# Swaps in a nanobody against a DUF2087 domain-containing protein

The starting design is a nanobody modelled against a largely helical face of a DUF2087 domain-containing protein from Unaquatrovirus.

Target: MYQNKIYRVTFLIKQLLEFRVIKKSDWEVFDMSPEMDNKTIMRDIAEIKRLMKDIYGYELVYNRNENHYELR

Starting design: QVQLQESGGGLVQAGGSLRLSCAASGRTEGLNIMGWFRQAPGKEREFVAAVILFDGSTYYADSVKGRFTISRDNAKNTVFLQMNSLKPEDTAVYYCAGLSIRADSDGIRITFYWGKGTQVTVSS

Predicted starting complex, target first:
């Protein structure tokens, strides 16, 4: 549903504003299988990455050692 | 399209207070987050405070926690920034910001709106 997409992306932005990281488990709060919706995760990350760079000048990057996305 | 109009800026002595307002008008149905950024001369624009409109959650930069409070008036699509215990370091142009999130069959689109800014000057 479009409403669920809006709530999902808003939650991810809240996670970044508060903790400066987002984890794969943050997507699991919503009725979506991570295995079936990798495209959705990639789309969300792309939009949030653009937002963080355009608004605040931070880069959103994947940290392999911590297995999460973080602001640098 | 969304228009953001700030008000309440001015000159104040250190230790003083100011209250900023930002009114959103136009097609505001899609606004999801509203907040404040600031830019001092020669510096990058930085995050100050935000409120999530659907649940009222608030977030603050570490430099303003405990001194600034963001709030809102849902009936008027207006957010406020109460700025207490002001320091010369708070001197900046303060920008209201609005974030609209749209979902369609192809994904999520985020549109960001900026106000024109209001000057806050804190003298020692």
């Amino acid at each position: 549903m479009y409403q669920n997409k809006i709530y999902r992306v808003t939650f991810l932005i809240k996670q970044l504003l508060e903790f400066r990281v987002i984890k794969k488990s943050d997507w699991e709060v919503f009725d979506m299988s991570p295995e079936m919706d990798n495209k959705t995760i990639m789309r969300d990350i792309a939009e949030i990455k653009r937002l963080m760079k355009d608004i605040y000048g931070y880069e959103l990057v994947y940290n392999r050692n911590e297995n999460h996305y973080e602001l640098r | 399209q969304v228009q953001l109009q700030e008000s309440g800026g001015g000159l104040v002595q250190a230790g003083g207070s100011l209250r900023l307002s930002c009114a959103a008008s136009g097609r505001t149905e899609g606004l999801n987050i509203m907040g404040w950024f600031r830019q001092a001369p020669g510096k990058e624009r930085e995050f100050v405070a935000a409120v999530i409109l659907f649940d009222g959650s608030t977030y603050y930069a570490d430099s303003v926690k405990g001194r600034f409070t963001i709030s809102r008036d849902n009936a008027k699509n207006t957010v406020f920034l109460q700025m207490n215990s002001l320091k010369p370091e708070d001197t900046a142009v303060y920008y209201c910001a609005g974030l609209s999130i749209r979902a369609d069959s192809d994904g999520i689109r985020i549109t960001f709106y900026w106000g024109k800014g209001t000057q806050v000057t804190v003298s020692s």

Numbering is sequential along each chain, not by an antibody scheme. The binder's CDR1 and CDR2 loops lie along the target's Y7 to E18. CDR3 reaches from the target's Y2 and K5 across to L51, while framework aromatics cover the target's L17, I55 and Y56.

Every structure and binding effect here is computed rather than measured. All swaps are in the binder, and each trial is compared with the working design, the best so far.

## Trial 1: D to Y at position 104, I to R at position 108

Q: What do these CDR3 swaps do?

A: They are predicted to weaken binding sharply. D104 had a backbone hydrogen bond to the target's K5, and I108 lay against K5 and V9. Arginine may suit that lysine and valine poorly, but the variant has no reliable pose, and neither swap is isolated.

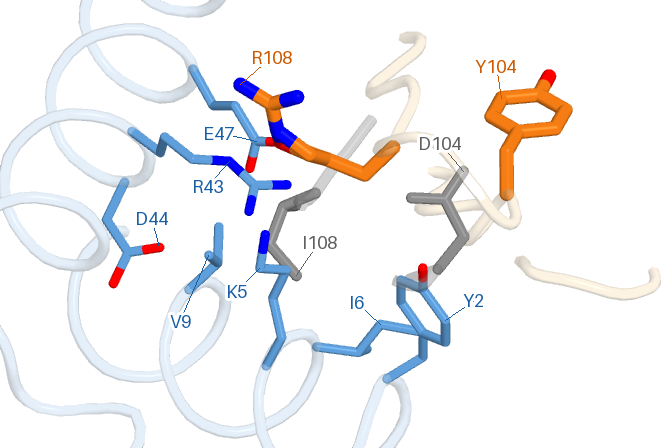
I108R and D104Y near the target's Y2, K5 and V9, with old side chains gray, new ones orange and target residues blue. Here and below, any dashes link polar atoms that lie close in one sampled model; the text follows the consensus of the predictions, so the two can differ.

## Trial 2: F to S at position 54

Q: How does serine fare in CDR2?

A: The variant scores below the working design. F54 rested on the target's Y7 and T10, which a small polar side chain probably cannot cover, though the new pose is uncertain.

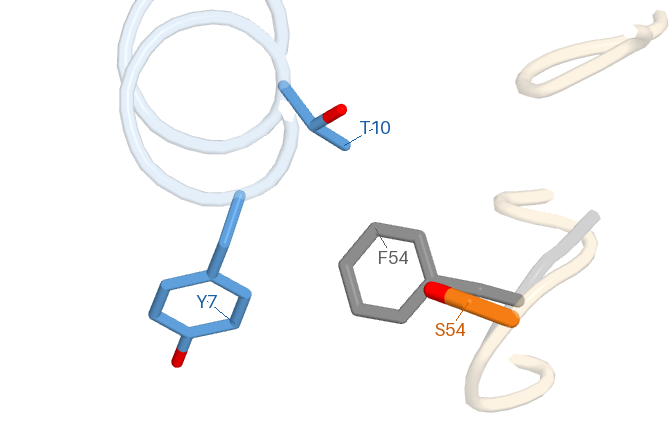
F54S beside the target's Y7 and T10.

## Trial 3: Y to R at position 59, I to N at position 108

Q: What follows from these CDR2 and CDR3 swaps?

A: The modelled interface deteriorates badly, leaving no dependable pose. Y59 lay on the target's K14 and E18, and I108 on K5 and V9. Both replacements are more polar, so lost nonpolar contact at either site could be responsible.

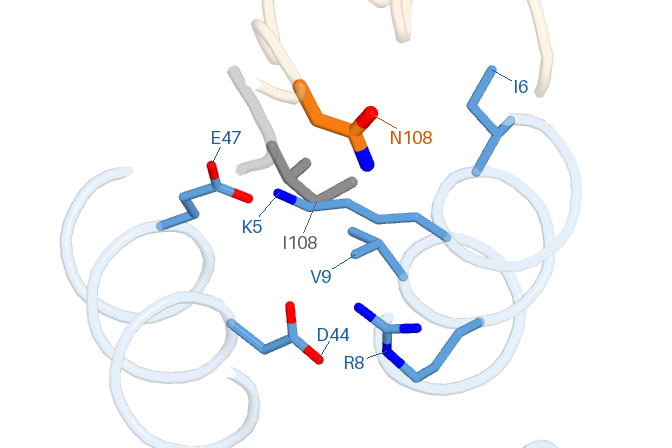
I108N near the target's K5 and V9.

## Trial 4: D to Q at position 55, A to W at position 103

Q: How do two larger side chains fare?

A: They are predicted to destabilize the complex greatly. The binder's D55 only grazed the target's K14, whereas A103 nestled against Y2, K5 and I6. Tryptophan may crowd that spot, but no trustworthy pose confirms this.

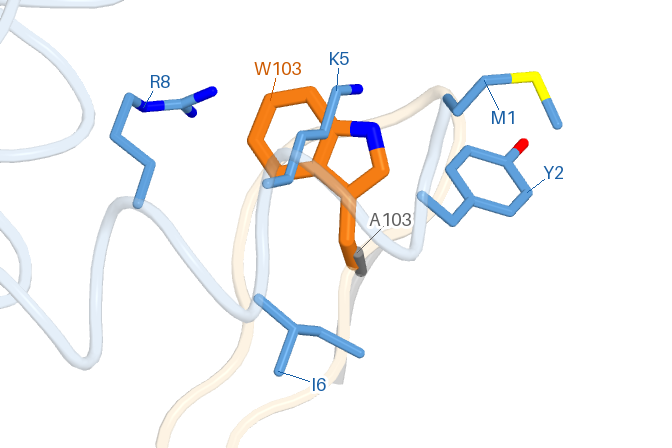
A103W, laid onto the earlier design's pose, near the target's Y2, K5 and I6.

## Trial 5: G to S at position 30, I to Y at position 52, D to S at position 104, G to S at position 107

Q: What does adding hydroxyl groups across all three loops do?

A: It is predicted to diminish binding. I52 sat against the target's T10 and K14, and D104's backbone bonded to K5. G107 brushed K5, and G30 had no lasting contact. With the pose unresolved, the cause stays open.

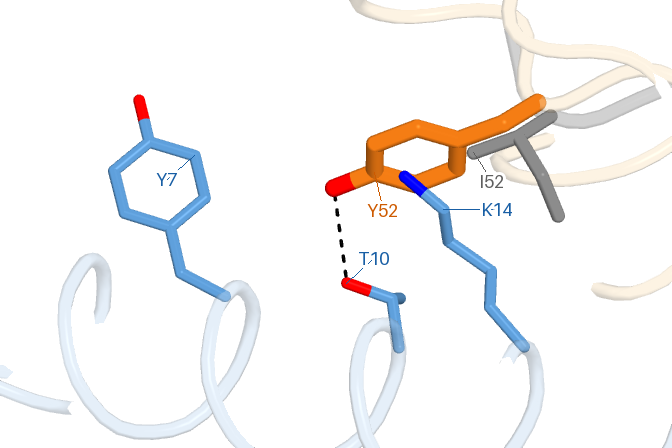
I52Y near the target's T10 and K14.

## Trial 6: F to L at position 112

Q: What happens when this CDR3 ring becomes a branched chain?

A: The modelled interface improves, and L112 joins the working design. F112 lay on the target's L51 and I55; leucine meets L51 and D54. The binder's R45 also gains a hydrogen bond to the backbone of the target's I55, suggesting that the smaller side chain lets the framework settle.

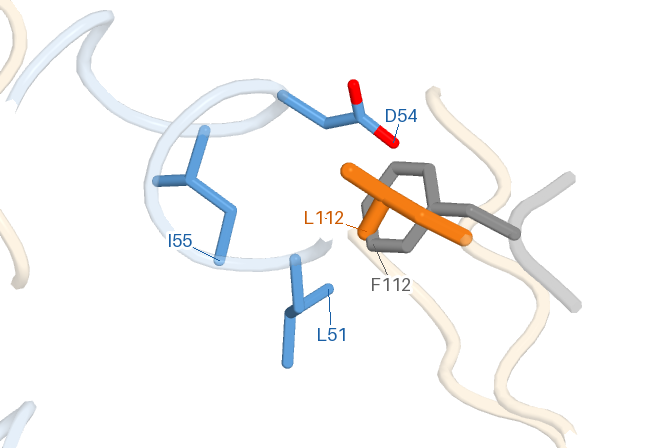
F112L beside the target's L51, D54 and I55.

## Trial 7: N to D at position 32, S to L at position 105

Q: How do these CDR1 and CDR3 swaps fare?

A: The variant scores far below the working design. N32 now only skims the target's I6, and S105 has a backbone hydrogen bond to Y2. The variant cannot be placed confidently, and these contacts do not explain so large a loss.

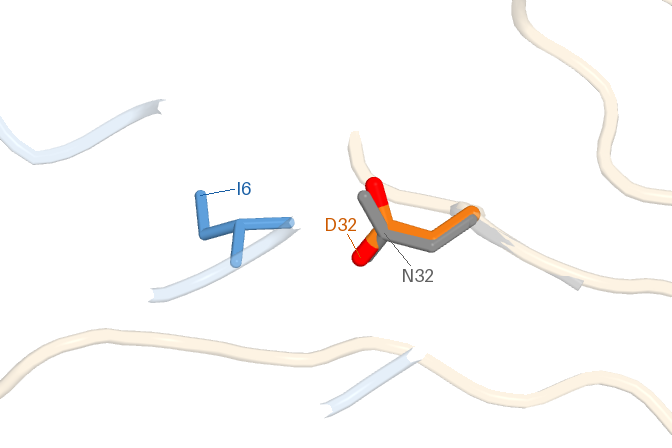
N32D, laid onto the earlier design's pose, near the target's I6.

## Trial 8: L to I at position 99, D to N at position 104, I to V at position 110, L to A at position 112

Q: What does reshaping CDR3 do?

A: Predicted binding is about unchanged, and the swaps are dropped. I99 keeps leucine's contacts with the target's I13 and L51, and N104 stays peripheral. V110 retains the target's L51 and adds backbone hydrogen bonds to E47 and R50, while A112 draws away from L51 and D54.

The binder's I101 gains the target's I13, but its K65 loses a salt bridge to E18 and its A103 loses K5. Gains and losses may cancel.

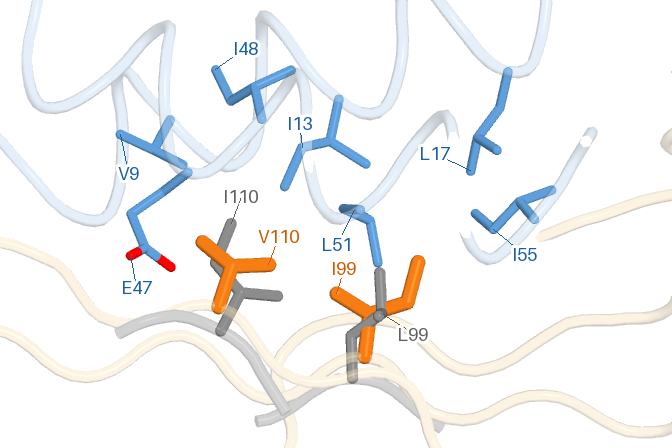
I110V and L99I near the target's I13, E47 and L51.

## Trial 9: Y to I at position 59, T to Y at position 111

Q: What follows from removing a CDR2 tyrosine and adding one in CDR3?

A: The pair is predicted to strengthen binding, and both swaps carry forward. I59 keeps tyrosine's contacts with the target's K14 and E18 and adds L17, a natural partner for an aliphatic chain. Position 111 has no persistent contact before or after, though neighbouring I110 gains the target's I48. This trial cannot apportion the credit.

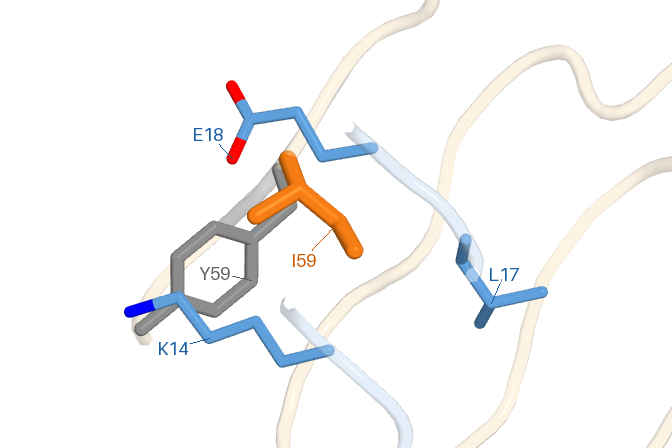
Y59I beside the target's K14, L17 and E18.

## Trial 10: G to D at position 107

Q: What does an added acid in CDR3 do?

A: The variant scores about level, so the working design stands. Like glycine, D107 only brushes the target's K5. The binder's S105 gains a backbone hydrogen bond to K5 and its R109 a salt bridge to the target's E47, without evident benefit.

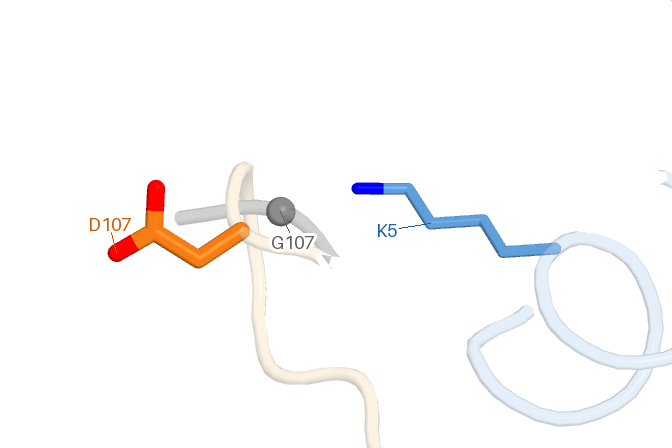
G107D near the target's K5.

## Trial 11: F to L at position 54, G to D at position 107

Q: How does that acid fare alongside a CDR2 leucine?

A: Predicted binding holds steady, and neither swap is kept. L54 gives up phenylalanine's hold on the target's Y7 and T10, merely grazing Y7. Position 107 shifts its light touch from the target's K5 to R43, and S105's backbone again bonds to K5. Given the serine result, position 54 may need nonpolar bulk more than a ring.

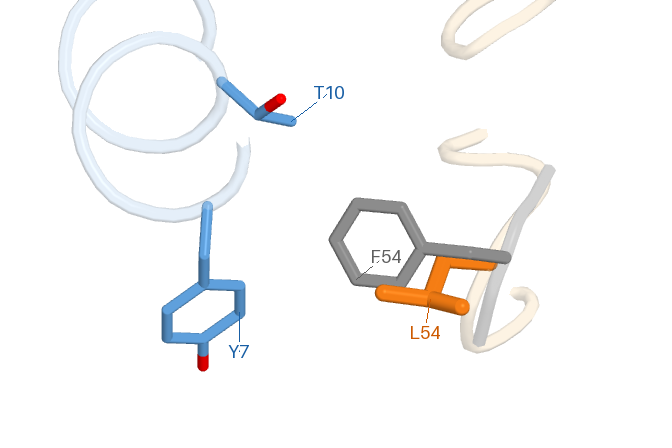
F54L beside the target's Y7 and T10.

## Trial 12: G to P at position 107

Q: What does proline do in this loop?

A: The modelled interface is about as good, and glycine stays. Where glycine skimmed the target's K5, P107 rests on R43 and E47. The binder's D106 gains a salt bridge to R43, perhaps offset by S105 losing its backbone bond to the target's Y2.

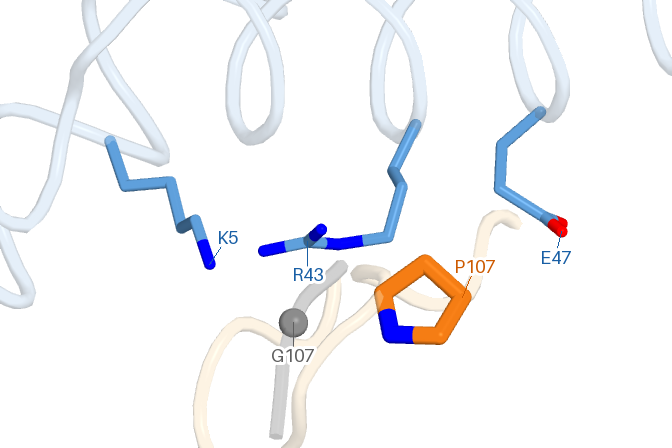
G107P near the target's K5, R43 and E47.

## Trial 13: I to Y at position 59

Q: What happens when tyrosine returns to CDR2?

A: It is predicted to destabilize the complex markedly. Y59 keeps the target's K14 and E18 but loses L17. The binder's F54 also loses the target's T10, although I110 gains a backbone bond to E47. Since Y111 remains, this isolates isoleucine's value, which plausibly comes from reaching L17.

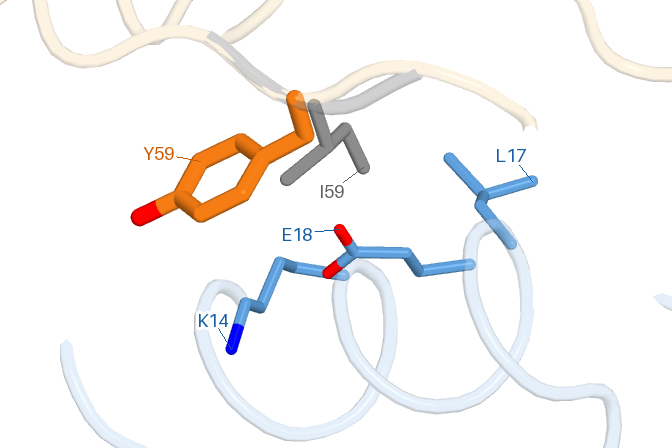
I59Y beside the target's K14, L17 and E18.

## Trial 14: I to H at position 52, I to E at position 108, I to M at position 110, L to F at position 112

Q: How does replacing four aliphatic residues turn out?

A: The variant scores far below the working design, with no credible pose. I52 covered the target's T10, and I108 its K5 and V9. I110 sat among the target's V9, E47, I48 and L51, and L112 against L51, D54 and I55. Added polarity or altered shape could spoil this packing, and only F112 has been compared alone.

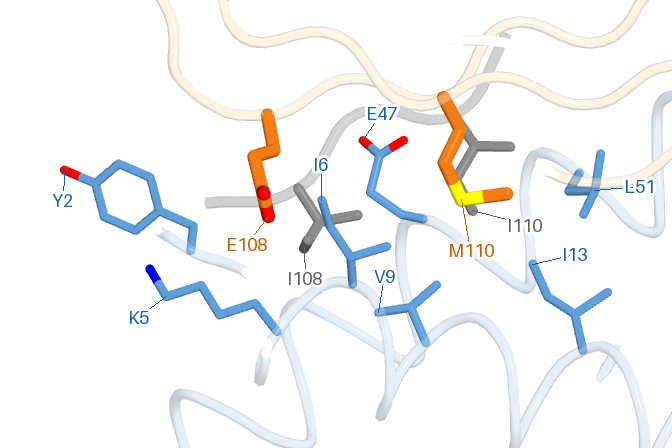
I110M and I108E, laid onto the earlier design's pose, near the target's K5, V9 and L51.

## Trial 15: F to W at position 54, I to Q at position 59, I to M at position 110, L to H at position 112

Q: What do these CDR2 and CDR3 swaps do together?

A: They are predicted to diminish binding severely, and the pose becomes uncertain. Glutamine and histidine bring polar groups to positions that met the target's L17 and L51. Tryptophan and methionine reshape those by the target's Y7 and I48. Any could contribute.

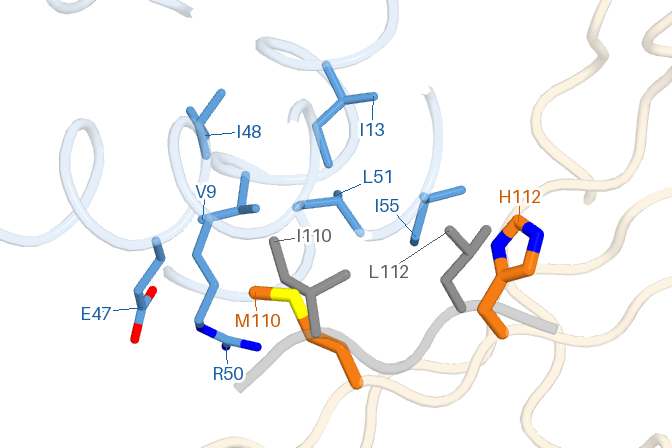
I110M and L112H near the target's I48, L51 and I55.

## Trial 16: D to G at position 104, G to D at position 107, I to W at position 108, R to D at position 109

Q: What follows from rearranging charge and bulk in CDR3?

A: The modelled interface deteriorates steeply. W108 keeps the target's K5 and V9 and adds E47, while D107 grazes K5 and R43. G104 and D109 lose their predecessors' faint contacts.

The binder's F47 gains the target's Y56, but its S105 loses the bond to Y2 and its I110 loses I48. Tryptophan may displace the loop, or D109 may be repelled by the target's E47.

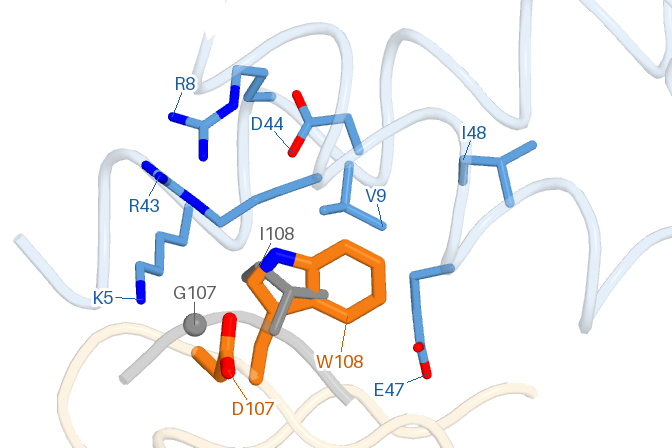
I108W and G107D near the target's K5, V9, R43 and E47.

## Trial 17: F to L at position 54, L to I at position 99, S to G at position 105, G to D at position 107

Q: How does this CDR2 and CDR3 combination fare?

A: It is predicted to boost binding, and all four swaps are kept. L54 touches the target's Y7 and T10 more lightly than phenylalanine did, and I99 retains I13 and L51. G105 gives up serine's backbone bond to the target's Y2, and D107 has no stable contact.

The binder's I101 gains the target's I13, as in trial 8, which also contained I99. Closer nonpolar packing may help, but no single swap can be credited.

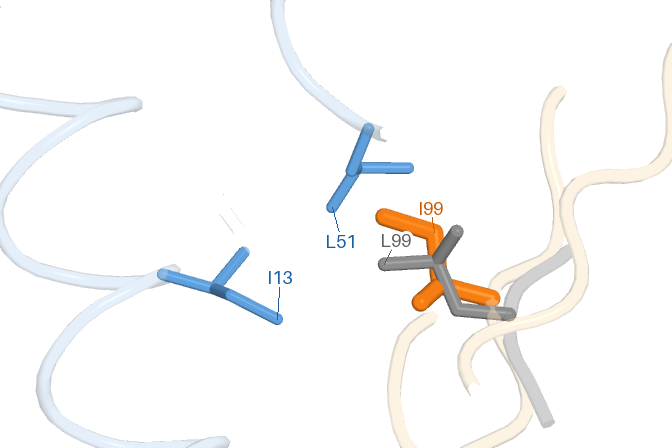
L99I beside the target's I13 and L51.

## The resulting design

Best design overall: QVQLQESGGGLVQAGGSLRLSCAASGRTEGLNIMGWFRQAPGKEREFVAAVILLDGSTIYADSVKGRFTISRDNAKNTVFLQMNSLKPEDTAVYYCAGISIRADGDDIRIYLYWGKGTQVTVSS

It carries L54, I59, I99, G105, D107, Y111 and L112 and scores far above the start, with moderate confidence in its predicted interface.

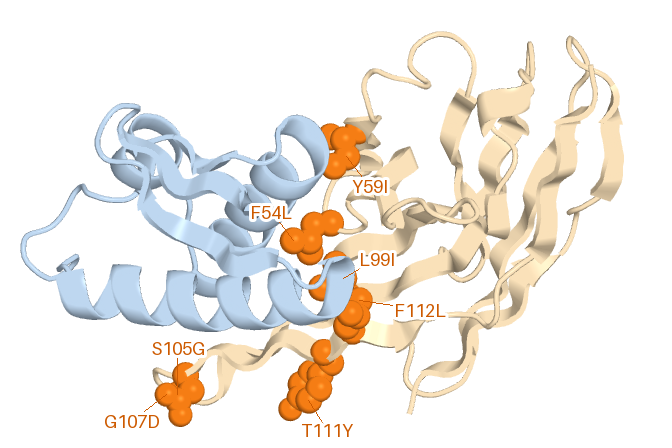
The final complex, with the target pale blue, the binder pale orange and side chains that differ from the start as orange spheres.

## What this target wants

The predictions favor aliphatic side chains over the target's nonpolar helical face. The binder's I99, I101, I108 and I110 together cover the target's I6, V9, I13, I48 and L51, with a small A103 against I6. The clearest preferences are isoleucine at binder position 59, reaching the target's L17, and leucine at 112, beside L51 and I55. Both outscore the aromatic residues they replace.

Around these, the binder's I33 and I52 meet the target's T10, I13 and K14, and its F37, F47 and W114 cover L17, I55 and Y56. At the rim, the binder's E44 and R45 hydrogen-bond to the target's Y58 and I55 backbone, and its K65 pairs with E18.

Binder position 107 tolerates glycine, aspartate or proline, and extra salt bridges nearby bring no clear gain. The predictions argue against serine at binder position 54 and, less firmly because those swaps came in groups, against bulk at 103 and polar or oversized side chains at 52 and 108.